# Antibody variants against an HMA domain protein

The target is an HMA domain protein: MPKTLSIDEMGCEGCEDIVENALAGVAAVSDVDADHESGTVTVDGDATDDDLLRSVELAGYDAELADA

The starting antibody Fv, numbered sequentially along each chain: VH: QVQLVQSGAEVKKPGASVKVSCKASGYTFIIYNMNWVRQATGQGLEWMGWINIILDTAGYAQKFQGRVTMTRNTSISTAYMELSSLRSEDTAVYYCARPIPGKVFPSFLYWGQGTTVTVSS VL: QSVLTQPPSVSAAPGQKVTISCSGSSSNIGARSVSWYQQLPGTAPKLLIYDNNKRPSGIPDRFSGSKSGTSATLGITGLQTGDEADYYCGTGDSSEINTSVFGGGTKLTVL

Folding the sequences together gives this model.
Amino acid sequence: MPKTLSIDEMGCEGCEDIVENALAGVAAVSDVDADHESGTVTVDGDATDDDLLRSVELAGYDAELADA
Amino acid sequence: QVQLVQSGAEVKKPGASVKVSCKASGYTFIIYNMNWVRQATGQGLEWMGWINIILDTAGYAQKFQGRVTMTRNTSISTAYMELSSLRSEDTAVYYCARPIPGKVFPSFLYWGQGTTVTVSS
Amino acid sequence: QSVLTQPPSVSAAPGQKVTISCSGSSSNIGARSVSWYQQLPGTAPKLLIYDNNKRPSGIPDRFSGSKSGTSATLGITGLQTGDEADYYCGTGDSSEINTSVFGGGTKLTVL
């Protein structure tokens, strides 16, 4: 099941690239798609919520899981 | 621009260990996984594993599980691959490789120059 | 892990077209994007194709990629003597954890 994260201050395509790269590197992630206009990123695969959130936070962004 | 510069050639005896370094420059080191790929003389490419630099976690190909350790030092933008219990079939060129932005599986856009490891009696 | 099967060699004359096949399975090519690499003698591999059919900046459009089912194909048109190299397909494997696999490689000879 895909997961959606809400990302504070993701305001440009460059910010999308940073978030996508951080998430693409997480174990068990199979696909990543960020959208700076909605401020969200969709992640496919079996990665844990903690790994996803921590990866984004260490990349410099505040994130939370969005309601599905 | 992006460069991956690896440590120099190594000659080892069977049973020893080798640790190859890969110093990165020209990009934000922590937000890309580093992959390791080897190639024995006259043979194909063999993926060994990856390290998530930001989380400091690694995933290894089953063949190398238990013999390989991938680490990094973020203060000097350097990734490491250590292979233990060396045997003659470990003789190969070892590459570090970084993926294309935003891609999960093998899209290795930048490669190190390679490090030759020779395992001989 | 699954092995991706490529022909060991192909050849053609300058100016002609070749294709190089890569056969896999439902857990790798069938489920994941395919990349292609060129390796000139004595050098590190170079990415030619990612996401099945996309070229990184600097790769000319005479290199093309496609995927159908559990197979992928690299196409090279307008062959040049400088294209003589080894070519590898690569993909992920969905069967357990994020892993990468390569084909056995294809030696292209330009006659």

Every structure and binding effect here is a computer prediction, not a measurement.

1. Heavy-chain Tyr32 in CDR-H1 and the backbone of heavy-chain Gly102 in CDR-H3 both hydrogen-bond to target Asn21. What happens on changing Tyr32 to Phe and Gly102 to Lys? Computed binding goes up, and this mutant becomes the working design. Phe32 loses the hydrogen bond but still rests against Asn21. Lys102 keeps the backbone bond, reaches target Asp17 and Glu20, and forms a salt bridge with Asp17. Charge pairing plausibly helps, although neither mutation is tested alone.

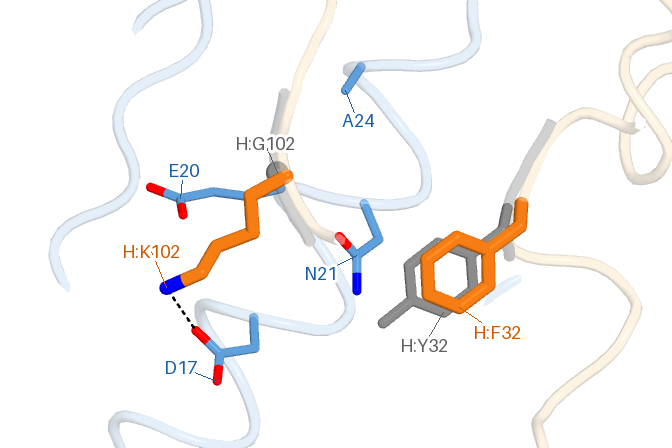
Heavy-chain Tyr32 to Phe and Gly102 to Lys near target Asp17, Glu20 and Asn21, with old side chains gray, new ones orange and target residues blue. Throughout, dashed lines are the polar contacts of just the one model drawn; only those that persist from model to model count as bonds in the text.

2. Heavy-chain Ile54 in CDR-H2 lies against target Ala22, Ser55 and Leu58. How does Ile54 to His fare? It ranks far worse than the working design. The model cannot place the mutant reliably, but a polar ring probably suits this largely nonpolar helical surface poorly.

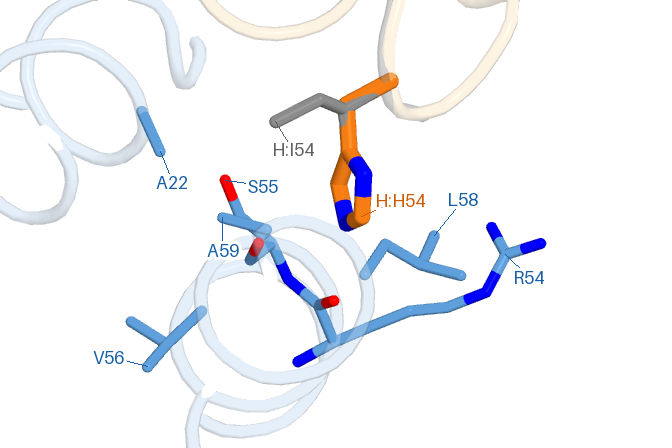
Heavy-chain Ile54 to His, overlaid on the working design's pose, near target Ala22, Ser55 and Leu58.

3. Heavy-chain Lys102 pairs with target Asp17 and touches Glu20. What does Lys102 to Glu do? Computed binding drops sharply, leaving no dependable structure. The likely cause is that a negative charge beside two acidic residues replaces attraction with repulsion.

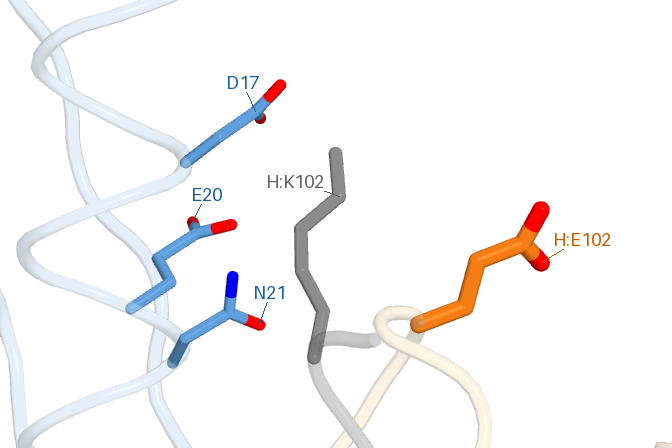
Heavy-chain Lys102 to Glu, overlaid on the working design's pose, near target Asp17 and Glu20.

4. Heavy-chain Ile54 meets target Ala22, Ser55 and Leu58, while light-chain Ile97 in CDR-L3 meets target Ala28 and Val29. What follows from Ile54 to Leu with Ile97 to Leu? The mutant ranks worse, and its placement is uncertain. Both mutations preserve size and hydrophobicity, so side-chain branching may matter at one or both sites.

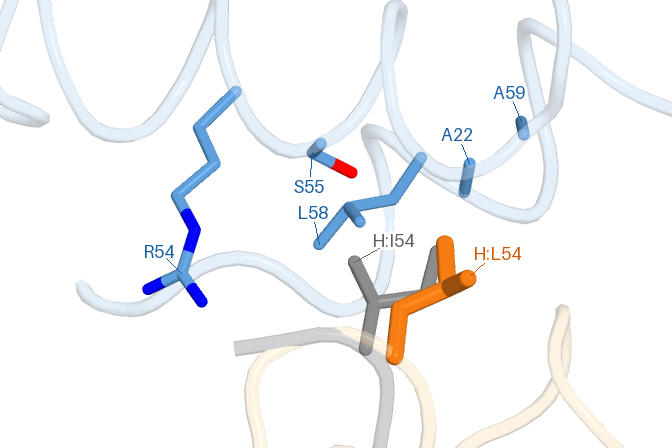
Heavy-chain Ile54 to Leu near target Ala22, Ser55 and Leu58.

5. Heavy-chain Asn33 in CDR-H1 sits against target Gly25 and hydrogen-bonds to its backbone. What is the effect of Asn33 to Leu? By the model, the mutant is far less likely to bind. Its contacts are unresolved, but leucine's side chain cannot hydrogen-bond, which probably leaves the target backbone without a partner.

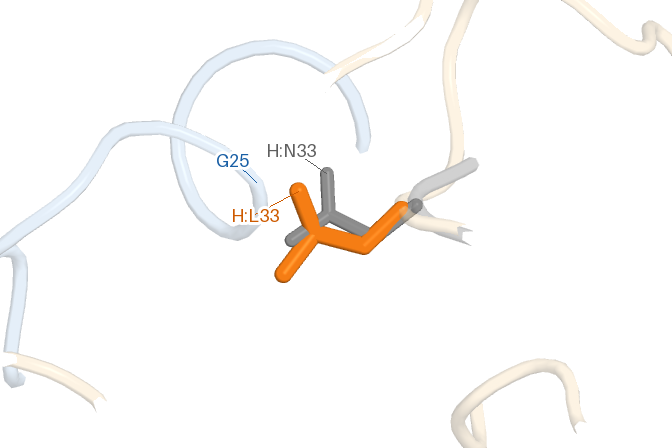
Heavy-chain Asn33 to Leu beside target Gly25.

6. Heavy-chain Ile54 covers the patch around target Leu58, and heavy-chain Lys102 pairs with target Asp17. How do Ile54 to Ala and Lys102 to Asn perform together? Computed binding falls steeply, and no clear arrangement emerges. Alanine offers less nonpolar surface and asparagine has no charge, so either loss could be responsible.

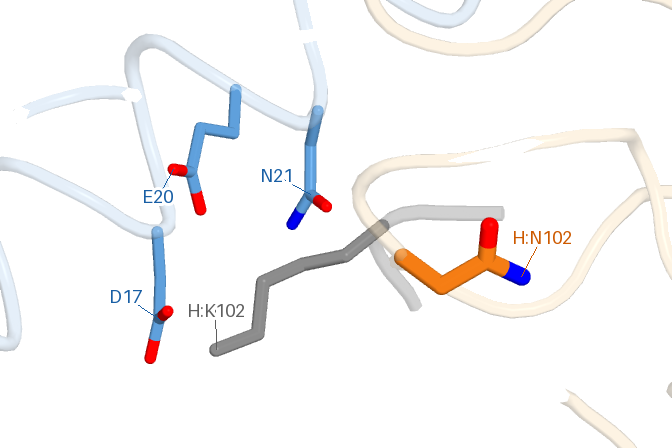
Heavy-chain Lys102 to Asn near target Asp17, Glu20 and Asn21.

7. Heavy-chain Asn33 and light-chain Asn98 in CDR-L3 hydrogen-bond to the target backbone at Gly25 and Ala28, respectively. What comes of Asn33 to Thr with Asn98 to Ser? The pair ranks worse. With no trustworthy structure, one tentative explanation is that the shorter hydroxyl side chains cannot reproduce one or both bonds.

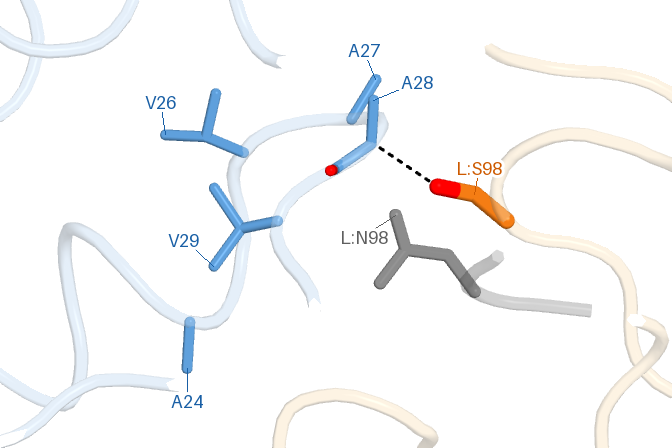
Light-chain Asn98 to Ser near target Ala27, Ala28 and Val29.

8. Heavy-chain Phe32 touches target Asn21, and its neighbor Asn33 bonds to target Gly25. Where does Phe32 to His with Asn33 to Leu rank? It ranks far worse, with no reliable binding geometry. Asn33 to Leu alone already causes a large drop, so the histidine's effect remains unknown.

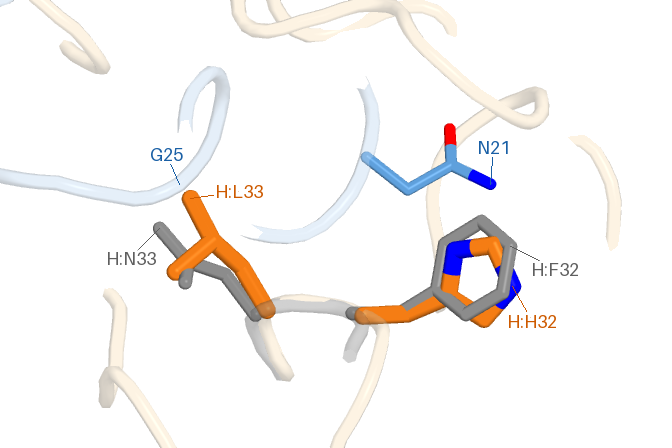
Heavy-chain Phe32 to His and Asn33 to Leu, overlaid on the working design's pose, near target Asn21 and Gly25.

9. Heavy-chain Trp50 in CDR-H2 rests on target Ala27, and light-chain Ile97 on target Ala28 and Val29. What about Trp50 to Arg with Ile97 to Tyr? Computed binding goes down, and the new contacts are uncertain. This nonpolar target loop may be a poor match for arginine's charge, tyrosine's bulk or both.

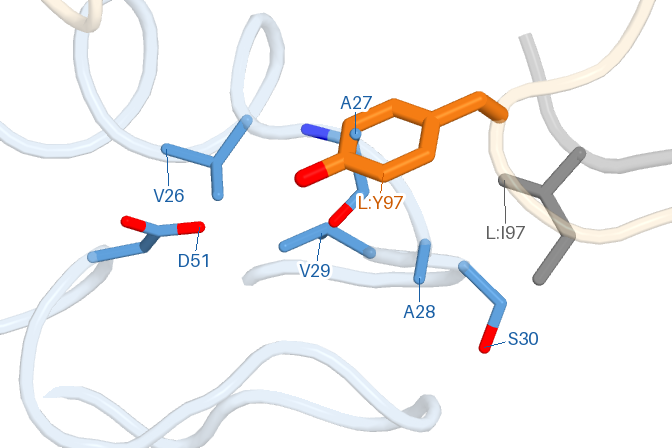
Light-chain Ile97 to Tyr, overlaid on the working design's pose, near target Ala27, Ala28 and Val29.

10. Light-chain Asn98 hydrogen-bonds to the backbone of target Ala28. How does Asn98 to Leu compare? The model finds it less likely to bind. Leu98 touches target Ala27 but makes no hydrogen bond, suggesting that the nonpolar contact does not repay the lost polar one.

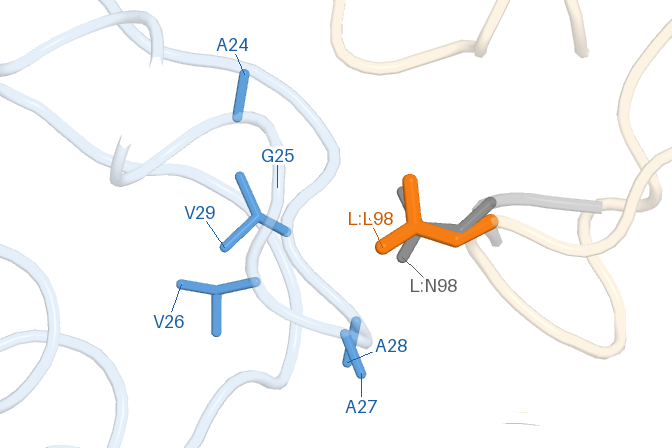
Light-chain Asn98 to Leu beside target Ala27 and Ala28.

11. Heavy-chain Asn52 in CDR-H2 supplies another hydrogen bond to the backbone of target Gly25. What does Asn52 to Leu bring? The mutant ranks far worse and cannot be positioned with confidence. As at heavy-chain position 33, the amide's bond to this backbone appears important.

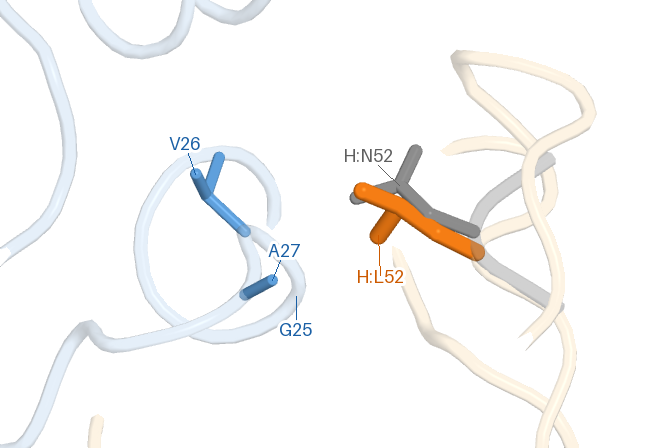
Heavy-chain Asn52 to Leu near target Gly25, Val26 and Ala27.

12. In CDR-H3, heavy-chain Pro101 and Phe105 only graze target Asn21 and Ser30, respectively. What results from Pro101 to Leu with Phe105 to Gly? Computed binding goes far down, with no credible complex. Such light contacts do not explain the drop; perhaps one or both residues support the antibody loop's shape.

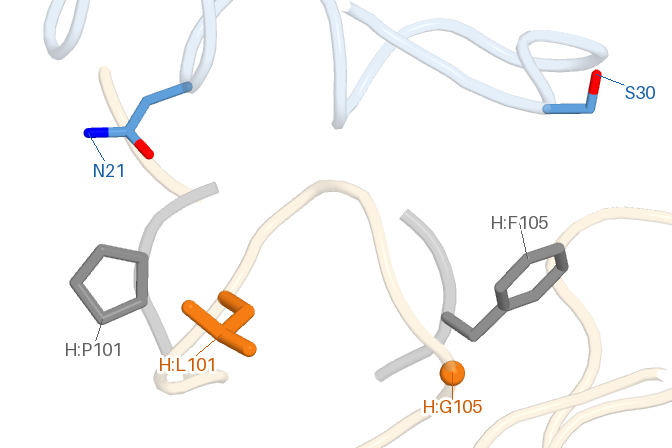
Heavy-chain Pro101 to Leu and Phe105 to Gly, overlaid on the working design's pose, near target Asn21 and Ser30.

13. Heavy-chain Val104 in CDR-H3 contacts target Ala24, Val29 and Ser30. How does Val104 to Pro fare? It ranks far better and becomes the working design. Pro104 keeps those contacts and adds target Asp31, while heavy-chain Lys102 now forms salt bridges with both target Asp17 and Glu20. The compact ring may fit closely here while holding the loop in a suitable shape.

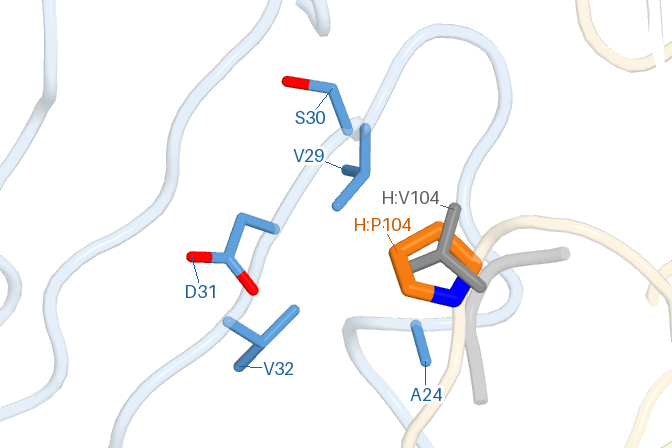
Heavy-chain Val104 to Pro near target Ala24, Val29, Ser30 and Asp31.

14. Heavy-chain Leu55 in CDR-H2 lies along target Asp51, Arg54 and Ser55, while heavy-chain Lys102 pairs with target Asp17 and Glu20. What happens with Leu55 to Trp and Lys102 to Phe? The mutant ranks far worse than the new working design, and its orientation is unclear. Tryptophan may crowd the helix, and phenylalanine cannot form salt bridges, but their effects cannot be separated.

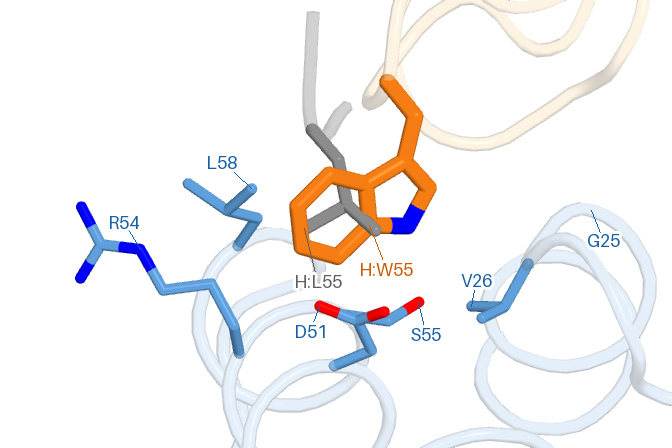
Heavy-chain Leu55 to Trp near target Asp51, Arg54 and Ser55.

15. Heavy-chain Asn33 still bonds to the backbone of target Gly25. What does Asn33 to His do? Binding becomes far less likely by the model, which offers no firm structure. Histidine can hydrogen-bond, so the site seems to need asparagine's size and geometry as well as its polarity.

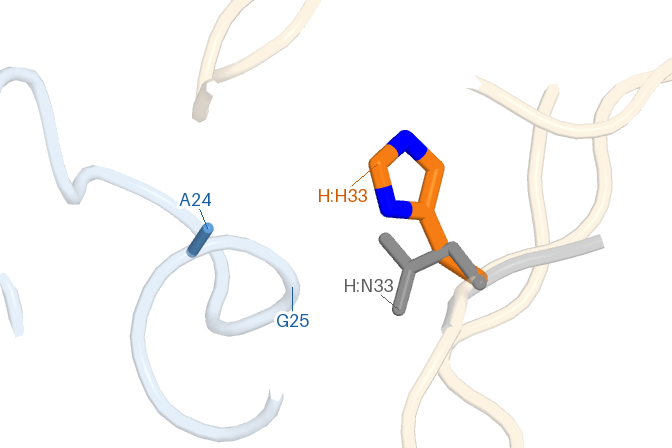
Heavy-chain Asn33 to His beside target Ala24 and Gly25.

16. Heavy-chain Pro104 sits against target Ala24, Val29, Ser30 and Asp31. What follows from Pro104 to Tyr? Computed binding declines sharply, and no new contacts can be assigned. The large aromatic ring probably lacks room, and the loop also loses proline's restraint.

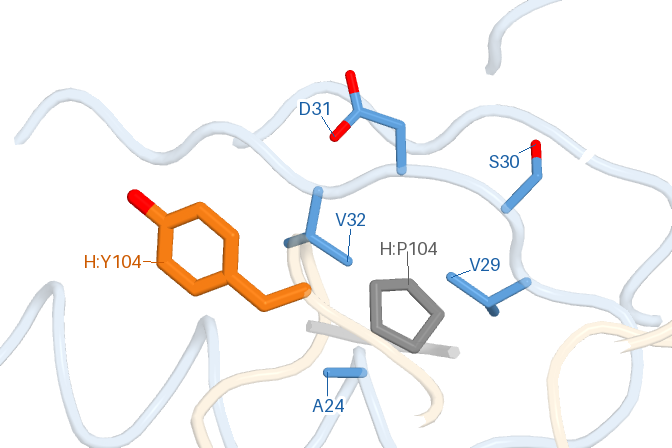
Heavy-chain Pro104 to Tyr, overlaid on the working design's pose, near target Ala24, Val29, Ser30 and Asp31.

17. Heavy-chain Leu55 touches target Asp51, Arg54 and Ser55. Where does Leu55 to Gln rank? It ranks far worse. Gln55 gains a hydrogen bond to the backbone of Asp51, but heavy-chain Ile54 loses contact with target Ser55, and light-chain Asn98 loses its contact with target Ala27 and its bond to Ala28. The polar replacement may shift the antibody, costing more than the new bond provides.

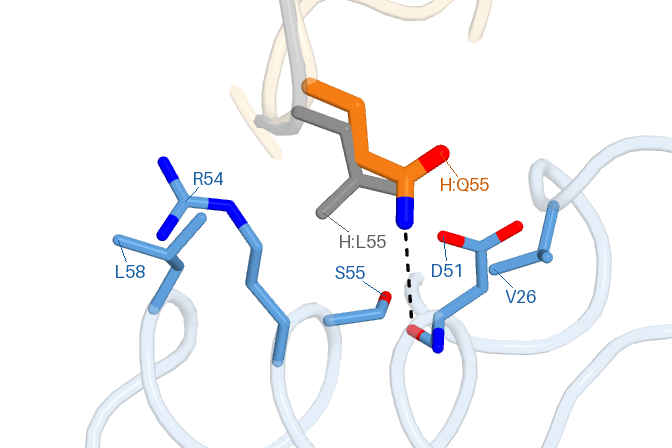
Heavy-chain Leu55 to Gln near target Asp51, Arg54 and Ser55.

The best design overall is mutant 13: VH: QVQLVQSGAEVKKPGASVKVSCKASGYTFIIFNMNWVRQATGQGLEWMGWINIILDTAGYAQKFQGRVTMTRNTSISTAYMELSSLRSEDTAVYYCARPIPKKPFPSFLYWGQGTTVTVSS VL: QSVLTQPPSVSAAPGQKVTISCSGSSSNIGARSVSWYQQLPGTAPKLLIYDNNKRPSGIPDRFSGSKSGTSATLGITGLQTGDEADYYCGTGDSSEINTSVFGGGTKLTVL

It carries heavy-chain Tyr32 to Phe, Gly102 to Lys and Val104 to Pro. It ranks far better than the start, and its interface is predicted with moderate confidence.

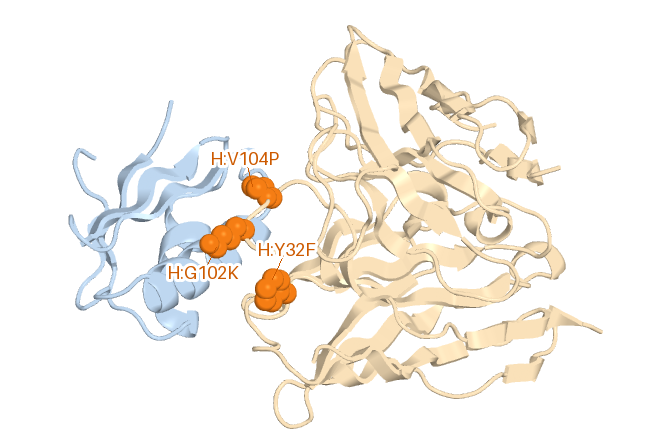
The final complex, with the target pale blue, the antibody pale orange and side chains that differ from the start as orange spheres.

Against this target, the predictions favor asparagines at heavy-chain 33 and 52 and light-chain 98, bonding to the target backbone at Gly25 and Ala28. In CDR-H3, they favor a positive charge at heavy-chain 102, facing target Asp17 and Glu20, and a compact proline at heavy-chain 104. Aliphatic heavy-chain Ile54 and Leu55 suit the helix around target Ser55. Heavy-chain Phe32, Trp50, Pro101 and Phe105 and light-chain Ile97 are reasonable to keep, though the evidence comes only from paired mutations.

The predictions disfavor replacing the backbone-binding asparagines, placing an acid at heavy-chain 102, a bulky ring at 104, or polar side chains at 54 and 55. They also suggest judging any new hydrogen bond alongside the contacts lost elsewhere in the interface.